# Variants of a minibinder against an HPr domain-containing protein

Exposed methionines and leucines make an awkward binding site: they offer greasy surface to bury, but little to fix a partner's orientation. A binder has to fit around them while finding polar groups to hold. Here the site lay on an HPr domain-containing protein from Eubacteriales, and the binder was a helical protein of 65 residues. All structures and outcomes were computed, not measured.

Target sequence: MQMKRGIFMVCRTMVLNNKTGLHMRPAGLLVGEANRCRSHIMMIHGEHKMNCKSLMSLLAFPVPPGDEVTIECEGEDEEQDLERITDFIAHLE

Starting binder: QNEADLARDPDIERHRRVIRRIARRLARRGREAIAYLRYLLREKLGDPRNRRVVELLIEDLEEQQ

Predicted starting complex, target first:
């Protein structure tokens, strides 16, 4: 049994409350913030799993305002990065 | 291609169809979209892949003007 590999990630589900959802402007800001983190950071919305460090990924599948997203962080700093990114998303305008 | 493929592919040029589709959606905002994309290049984006995506989006938007 391969203990702990692939199990050590953290996630948090939240509602995207900014007025416009995650389209061009907020997506650009989020990508910038995510690239300052060392973790792998994914956003899950519906059937889509998007890389928060990739602008193309976020723009290809925009998240409407009011929808639920799940943020996954995996890496040495995963807990710190999860808190940082979810807090950033919560204060997007 | 699925979202994981987009996130892992180092060759942005192979995703021209995806970029063109994004540009069409942004075209409704015309010059505002271009201005914001130039702002991102100048102030917010350091990663070369993201900068290349923005450059291609601007190129497509200018062709639609």
């Amino acid at each position: 049994m391969q203990m702990k590999r692939g199990i050590f990630m953290v996630c948090r589900t939240m509602v995207l409350n900014n007025k416009t959802g995650l389209h061009m402007r907020p997506a650009g800001l989020l990508v910038g913030e995510a690239n300052r983190c060392r973790s792998h950071i994914m956003m899950i919305h519906g059937e889509h799993k998007m890389n928060c460090k990739s602008l193309m990924s976020l723009l290809a599948f925009p998240v409407p305002p009011g929808d639920e997203v799940t943020i996954e962080c995996e890496g040495e700093d995963e807990e710190q990065d999860l808190e940082r990114i979810t807090d950033f998303i919560a204060h997007l305008e | 291609q699925n979202e994981a493929d987009l996130a892992r592919d180092p060759d942005i040029e192979r995703h021209r169809r995806v970029i063109r589709r994004i540009a069409r959606r942004l075209a409704r905002r015309g010059r505002e979209a271009i201005a914001y994309l130039r702002y991102l290049l100048r102030e917010k984006l350091g990663d070369p892949r993201n900068r290349r995506v923005v450059e291609l989006l601007i190129e497509d938007l200018e062709e639609q003007q």

Each step edited the best design so far, and only edits that improved on it were carried forward.

## 1. L to T at position 6

L6, in the binder's first helix, only grazed target M56. Replacing it with threonine was predicted to be strongly harmful. The variant could not be placed reliably on the target, which so faint a contact does not explain. Threonine is a poorer helix former and may have unsettled this segment.

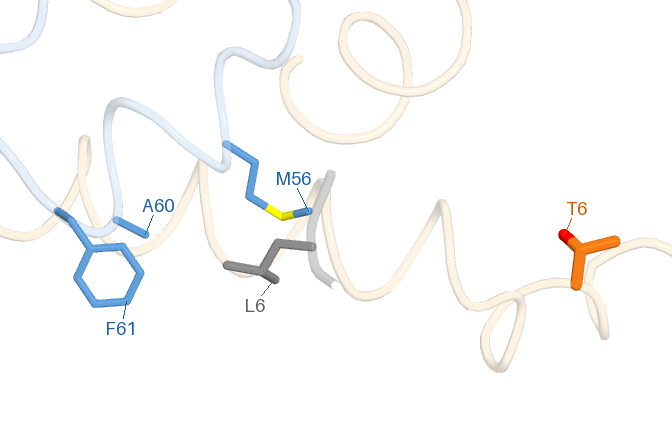
L to T at position 6, overlaid on the earlier pose, with the old side chain gray, the new one orange, and target M56, A60 and F61 blue. These views use one predicted model apiece and draw its polar contacts as dashes; the text goes by what most predictions agree on, which may be fewer bonds.

## 2. I to V at position 22

I22, in the binder's second helix, rested against target L59 and A60. Shortening it to valine was predicted to be highly deleterious. V22 still reached L59 but lost A60, suggesting that the missing methyl group had filled important hydrophobic space.

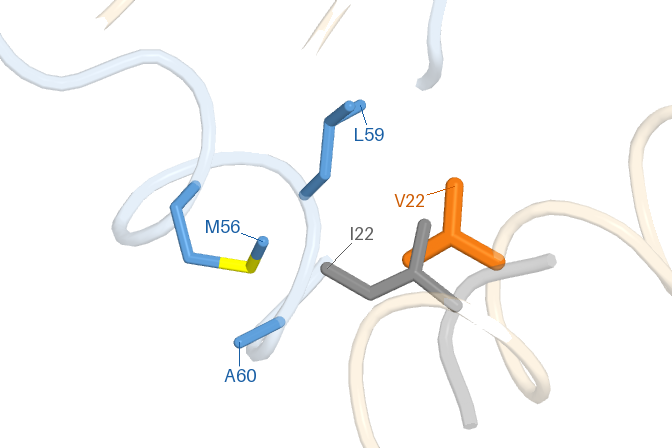
I to V at position 22, with target M56, L59 and A60.

## 3. Positions 22, 25 and 26

This step combined I to F at position 22, R to L at position 25 and L to M at position 26. Binder I22 had touched target L59 and A60, and binder L26 target M24. Binder R25 had hydrogen-bonded to the target's L59 backbone and leaned on its P62.

The combination was predicted to be very harmful, and no dependable complex emerged. Leucine cannot make arginine's side-chain hydrogen bond, and phenylalanine may have been too bulky, but their effects were not separated.

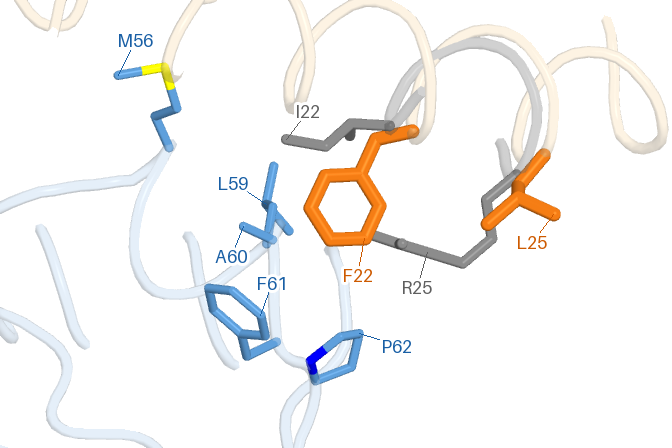
I to F at position 22 and R to L at position 25, overlaid on the earlier pose near target L59, A60 and P62.

## 4. I to W at position 19

Binder I19 was one of several side chains surrounding target M56. Tryptophan here was predicted to be severely deleterious, leaving the binding mode uncertain. Its large, rigid ring probably did not fit in that cluster.

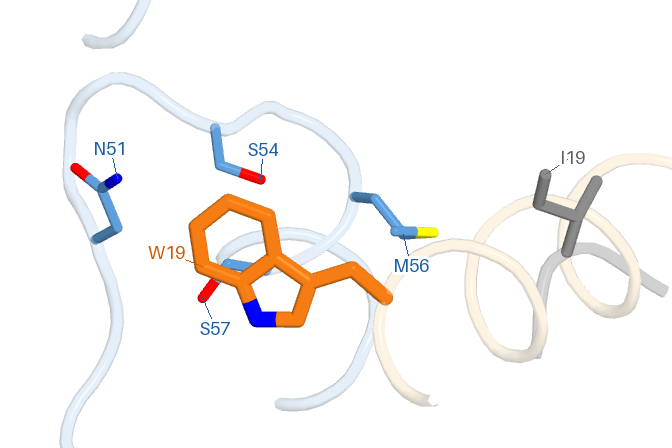
I to W at position 19, overlaid on the earlier pose near target S54, M56 and S57.

## 5. Positions 7, 25 and 50

The edits were A to Y at position 7, R to V at position 25 and N to L at position 50. Binder A7 had sat against target N51. Binder R25 had hydrogen-bonded to the target backbone at L59, and binder N50 at K53 and L55.

Together they were predicted to be strongly harmful, with no trustworthy placement. Removing two polar anchors plausibly contributed, though the bulk of tyrosine may also have mattered.

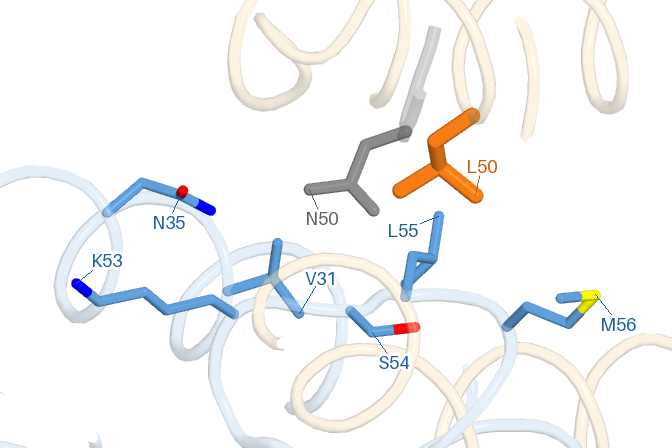
N to L at position 50, overlaid on the earlier pose near target K53, S54 and L55.

## 6. I to M at position 19

Binder I19, lying against target M56, became methionine. The edit was predicted to be neutral and was not kept. M19 preserved the contact, presumably because a slim, flexible chain could adapt where tryptophan could not.

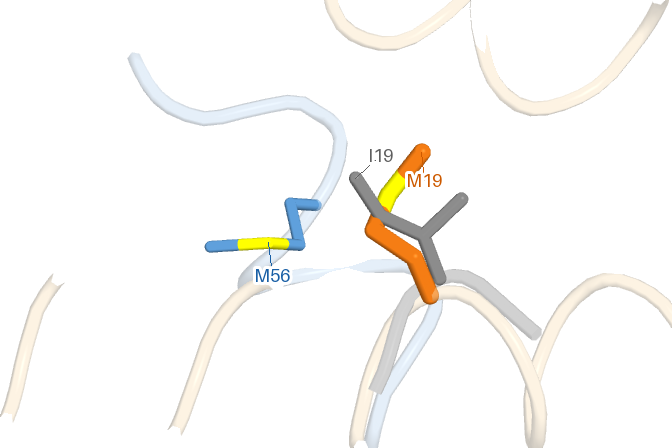
I to M at position 19, with target M56.

## 7. L to Y at position 26

L26, toward the end of the binder's second helix, touched target M24. Tyrosine was predicted to be beneficial, and this variant became the best design so far. Y26 stayed against M24 and added a hydrogen bond to its backbone. The likely advantage was a ring that covered the methionine while carrying a hydroxyl to a polar partner.

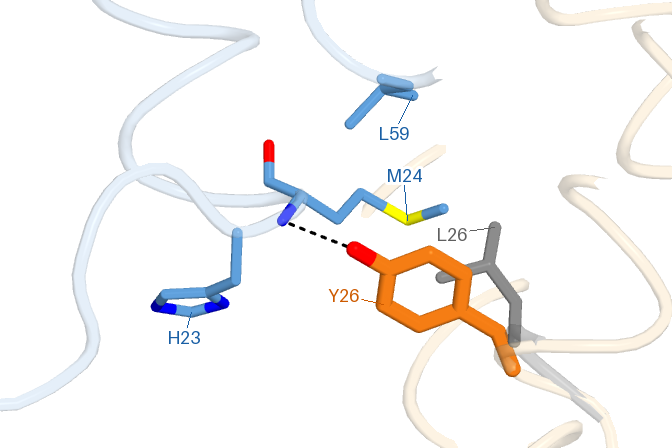
L to Y at position 26, with target H23, M24 and L59.

## 8. E to A at position 3

Binder E3 had touched target K49, M50 and F61 at the start, but had no lasting contact in the best design so far. Alanine was predicted to be harmless, without being an improvement, and was not adopted. A3 found no steady partner either, which probably explains the indifference.

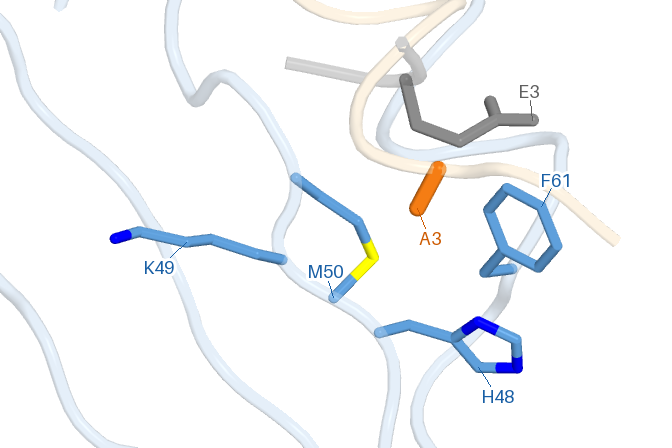
E to A at position 3, with target K49, M50 and F61.

## 9. Positions 18, 22 and 50

V to L at position 18 came with I to V at position 22 and N to L at position 50. Binder V18 and I22 had both met target M56, with I22 also reaching L59 and A60, while binder N50 held the target backbone at K53 and L55.

This set was predicted to be highly deleterious, and its contacts could not be assigned with confidence. Valine at position 22 had been costly alone in step 2, so the other two edits could not be judged.

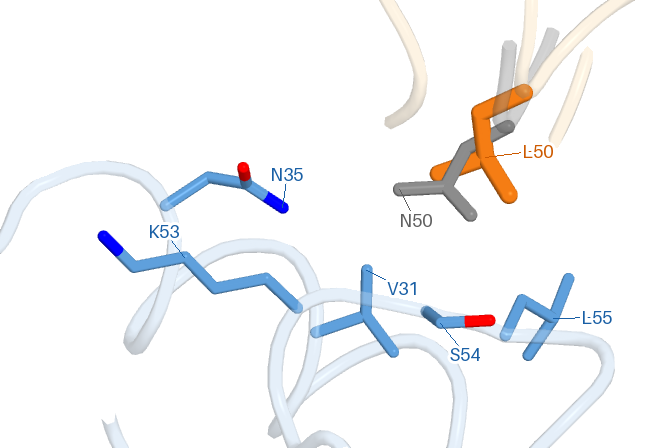
N to L at position 50, with target V31, K53 and L55.

## 10. Positions 15, 45 and 47

The variant carried H to G at position 15, L to E at position 45 and D to L at position 47. Binder H15 had flanked target M56, while binder loop residues L45 and D47 brushed target V31 and N35, respectively.

The prediction was that the trio would be very harmful, and no clear binding mode remained. Glycine may have both uncovered M56 and loosened the second helix, although the loop edits could share the blame.

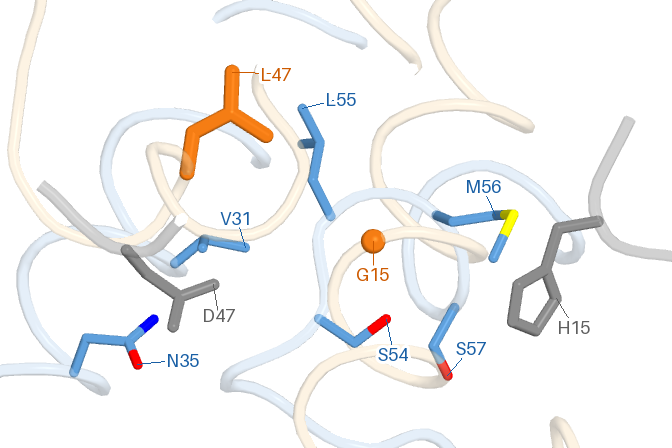
H to G at position 15 and D to L at position 47, overlaid on the earlier pose near target V31, N35 and M56.

## 11. V to A at position 54

V54, in the binder's fourth helix, made only glancing contact with target L55. Alanine was predicted to be helpful and was carried forward alongside Y26.

A54 touched L55 just as lightly, but contacts changed elsewhere. Binder K44 settled against target L29 and binder N50 against target L55, while binder Y36 lost its hydrogen bond to the backbone of target R25. The smaller, helix-favoring residue may have let the binder seat itself differently.

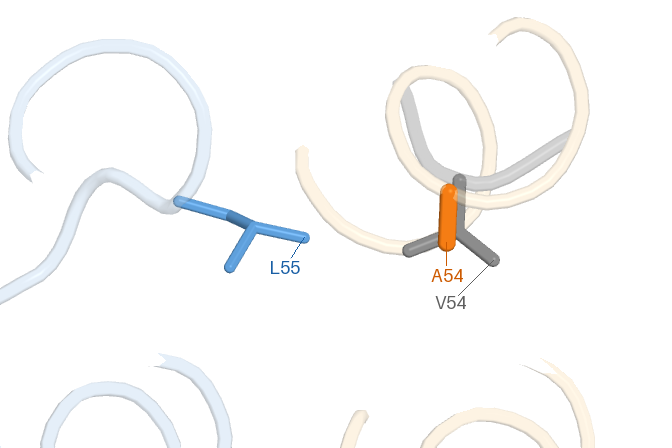
V to A at position 54, with target L55.

## 12. Positions 37, 47 and 57

This step joined L to E at position 37, D to N at position 47 and L to Q at position 57. Binder L37 had pressed on target M24, whereas binder D47 and L57 only skimmed target N35 and L59.

The edits were predicted to be severely deleterious and gave no reliable complex. A charge beside the hydrophobic M24 was a plausible cause, but it was not tested alone.

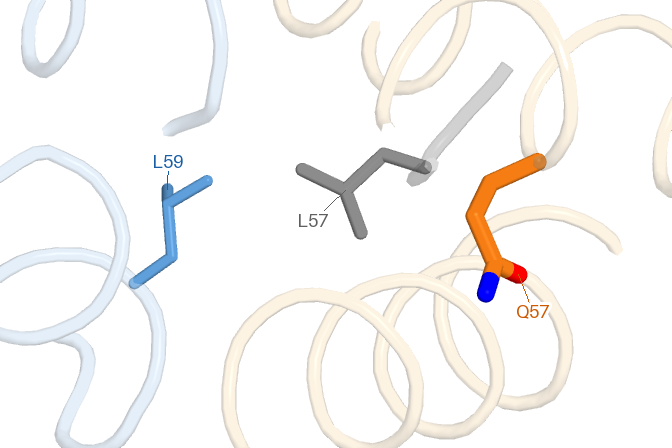
L to Q at position 57, overlaid on the earlier pose near target L59.

## 13. Positions 3, 8 and 13

E to A at position 3 returned, now with R to G at position 8 and E to P at position 13. None of the old binder residues had a persistent target contact. The combination was predicted to be beneficial, and all three edits entered the best design so far.

Binder A3 and G8 lightly touched target F61 and M56, respectively, and P13 had no steady partner. The unedited binder L6 gained a backbone hydrogen bond to target S54 and packing against M56 and S57. Glycine and proline may have reshaped the nearby backbone, though no single edit could be credited.

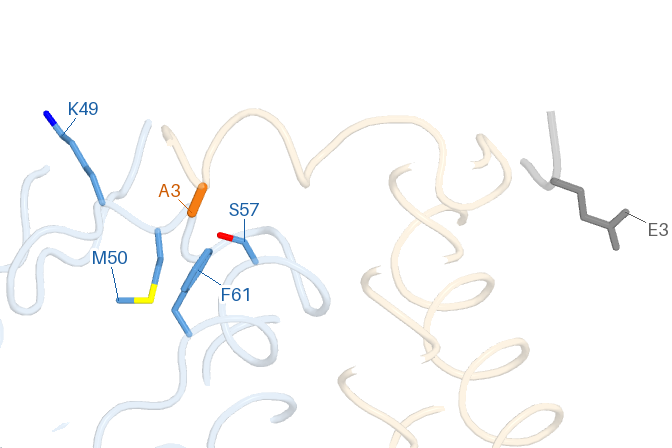
E to A at position 3, with the old binder overlaid on the new pose near target K49, M50 and F61.

## 14. V to I at position 18

Binder V18 bordered target M56. Enlarging it to isoleucine was predicted to be neutral, so valine stayed. I18 met the same methionine, and its extra methyl group apparently found nothing more to gain.

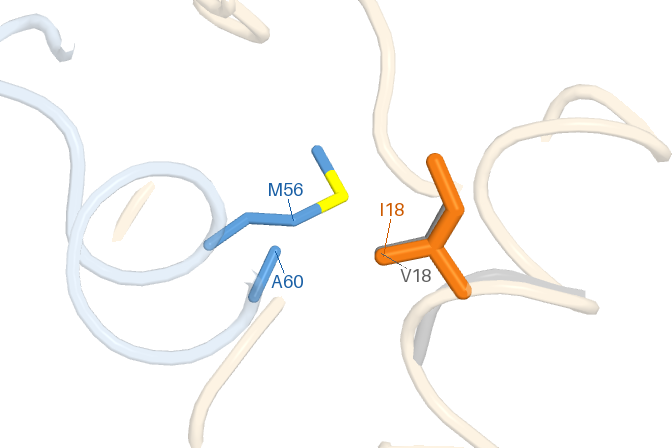
V to I at position 18, with target M56 and A60.

## 15. Positions 26, 36 and 44

The edits were Y to H at position 26, Y to I at position 36 and K to W at position 44. Binder Y26 had covered target H23 and M24 and hydrogen-bonded to the M24 backbone. Binder Y36 had lain against target M24 and R25, and binder K44 against target L29.

Changing all three was predicted to be strongly harmful, leaving the binder without a well-defined position. Losing both tyrosines around M24 may have been responsible, but so may the added tryptophan.

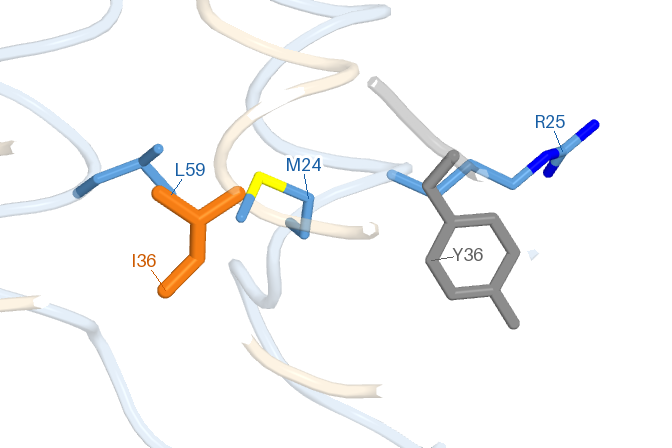
Y to I at position 36, overlaid on the earlier pose near target M24, R25 and L59.

## 16. Positions 1, 4 and 26

Q to G at position 1 accompanied A to I at position 4 and Y to V at position 26. Binder Q1 had grazed target E47, and binder A4 target K49, N51 and S57, while Y26 held target H23 and M24. The set was predicted to be harmful and was dropped.

Binder G1 had no steady contact. I4 made backbone hydrogen bonds with target K49 and S57 and touched F61, and binder Y36 regained its bond to the target R25 backbone. V26 still met target M24 but lost H23 and the hydrogen bond, a loss that may have outweighed those gains.

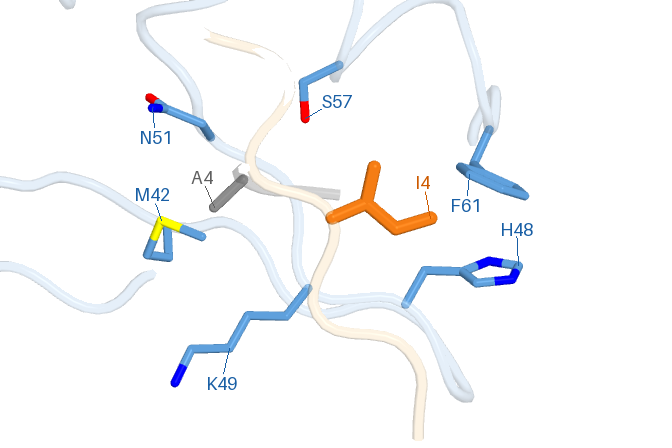
A to I at position 4, with target K49, S57 and F61.

## The resulting design and what the target wants

The overall best design came from step 13 and was predicted to be far better than the start. It carried E to A at position 3, R to G at position 8, E to P at position 13, L to Y at position 26 and V to A at position 54.

Final binder: QNAADLAGDPDIPRHRRVIRRIARRYARRGREAIAYLRYLLREKLGDPRNRRVAELLIEDLEEQQ

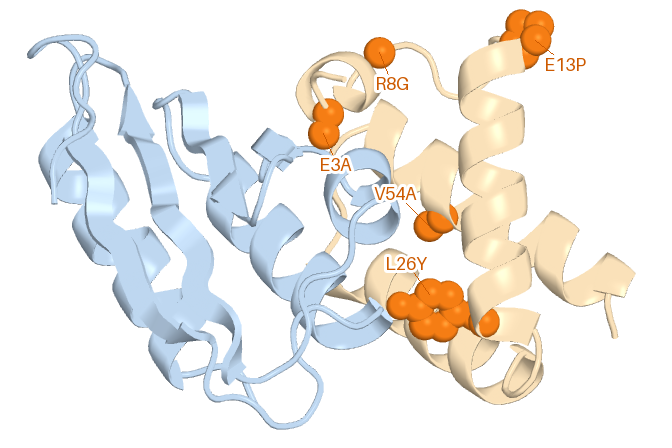
The final complex, with the target pale blue, the binder pale orange and side chains that differ from the start as orange spheres.

The predictions favored a close, largely hydrophobic fit around target M56, supplied by binder L6, H15, V18, I19, I22 and V53. Medium-sized nonpolar side chains suited positions 18 and 19, while position 22 favored isoleucine, which reached both target L59 and A60. Binder Y26, Y36 and L37 covered target M24, with tyrosine preferred at position 26. Nearby, binder L40 and K44 lay against target G28 and L29.

Around this packing, the favored design hydrogen-bonded to the target backbone: binder R21 to A60, R25 to L59, Y26 to M24, and N50 to K53 and L55. At the margins, the predictions preferred alanine at position 54 and the combination of A3, G8 and P13.

They argued against threonine at position 6, tryptophan at position 19 and valine at position 22. Less certainly, because those edits came in groups, they also disfavored replacing the polar anchors with nonpolar residues or placing a charge beside target M24.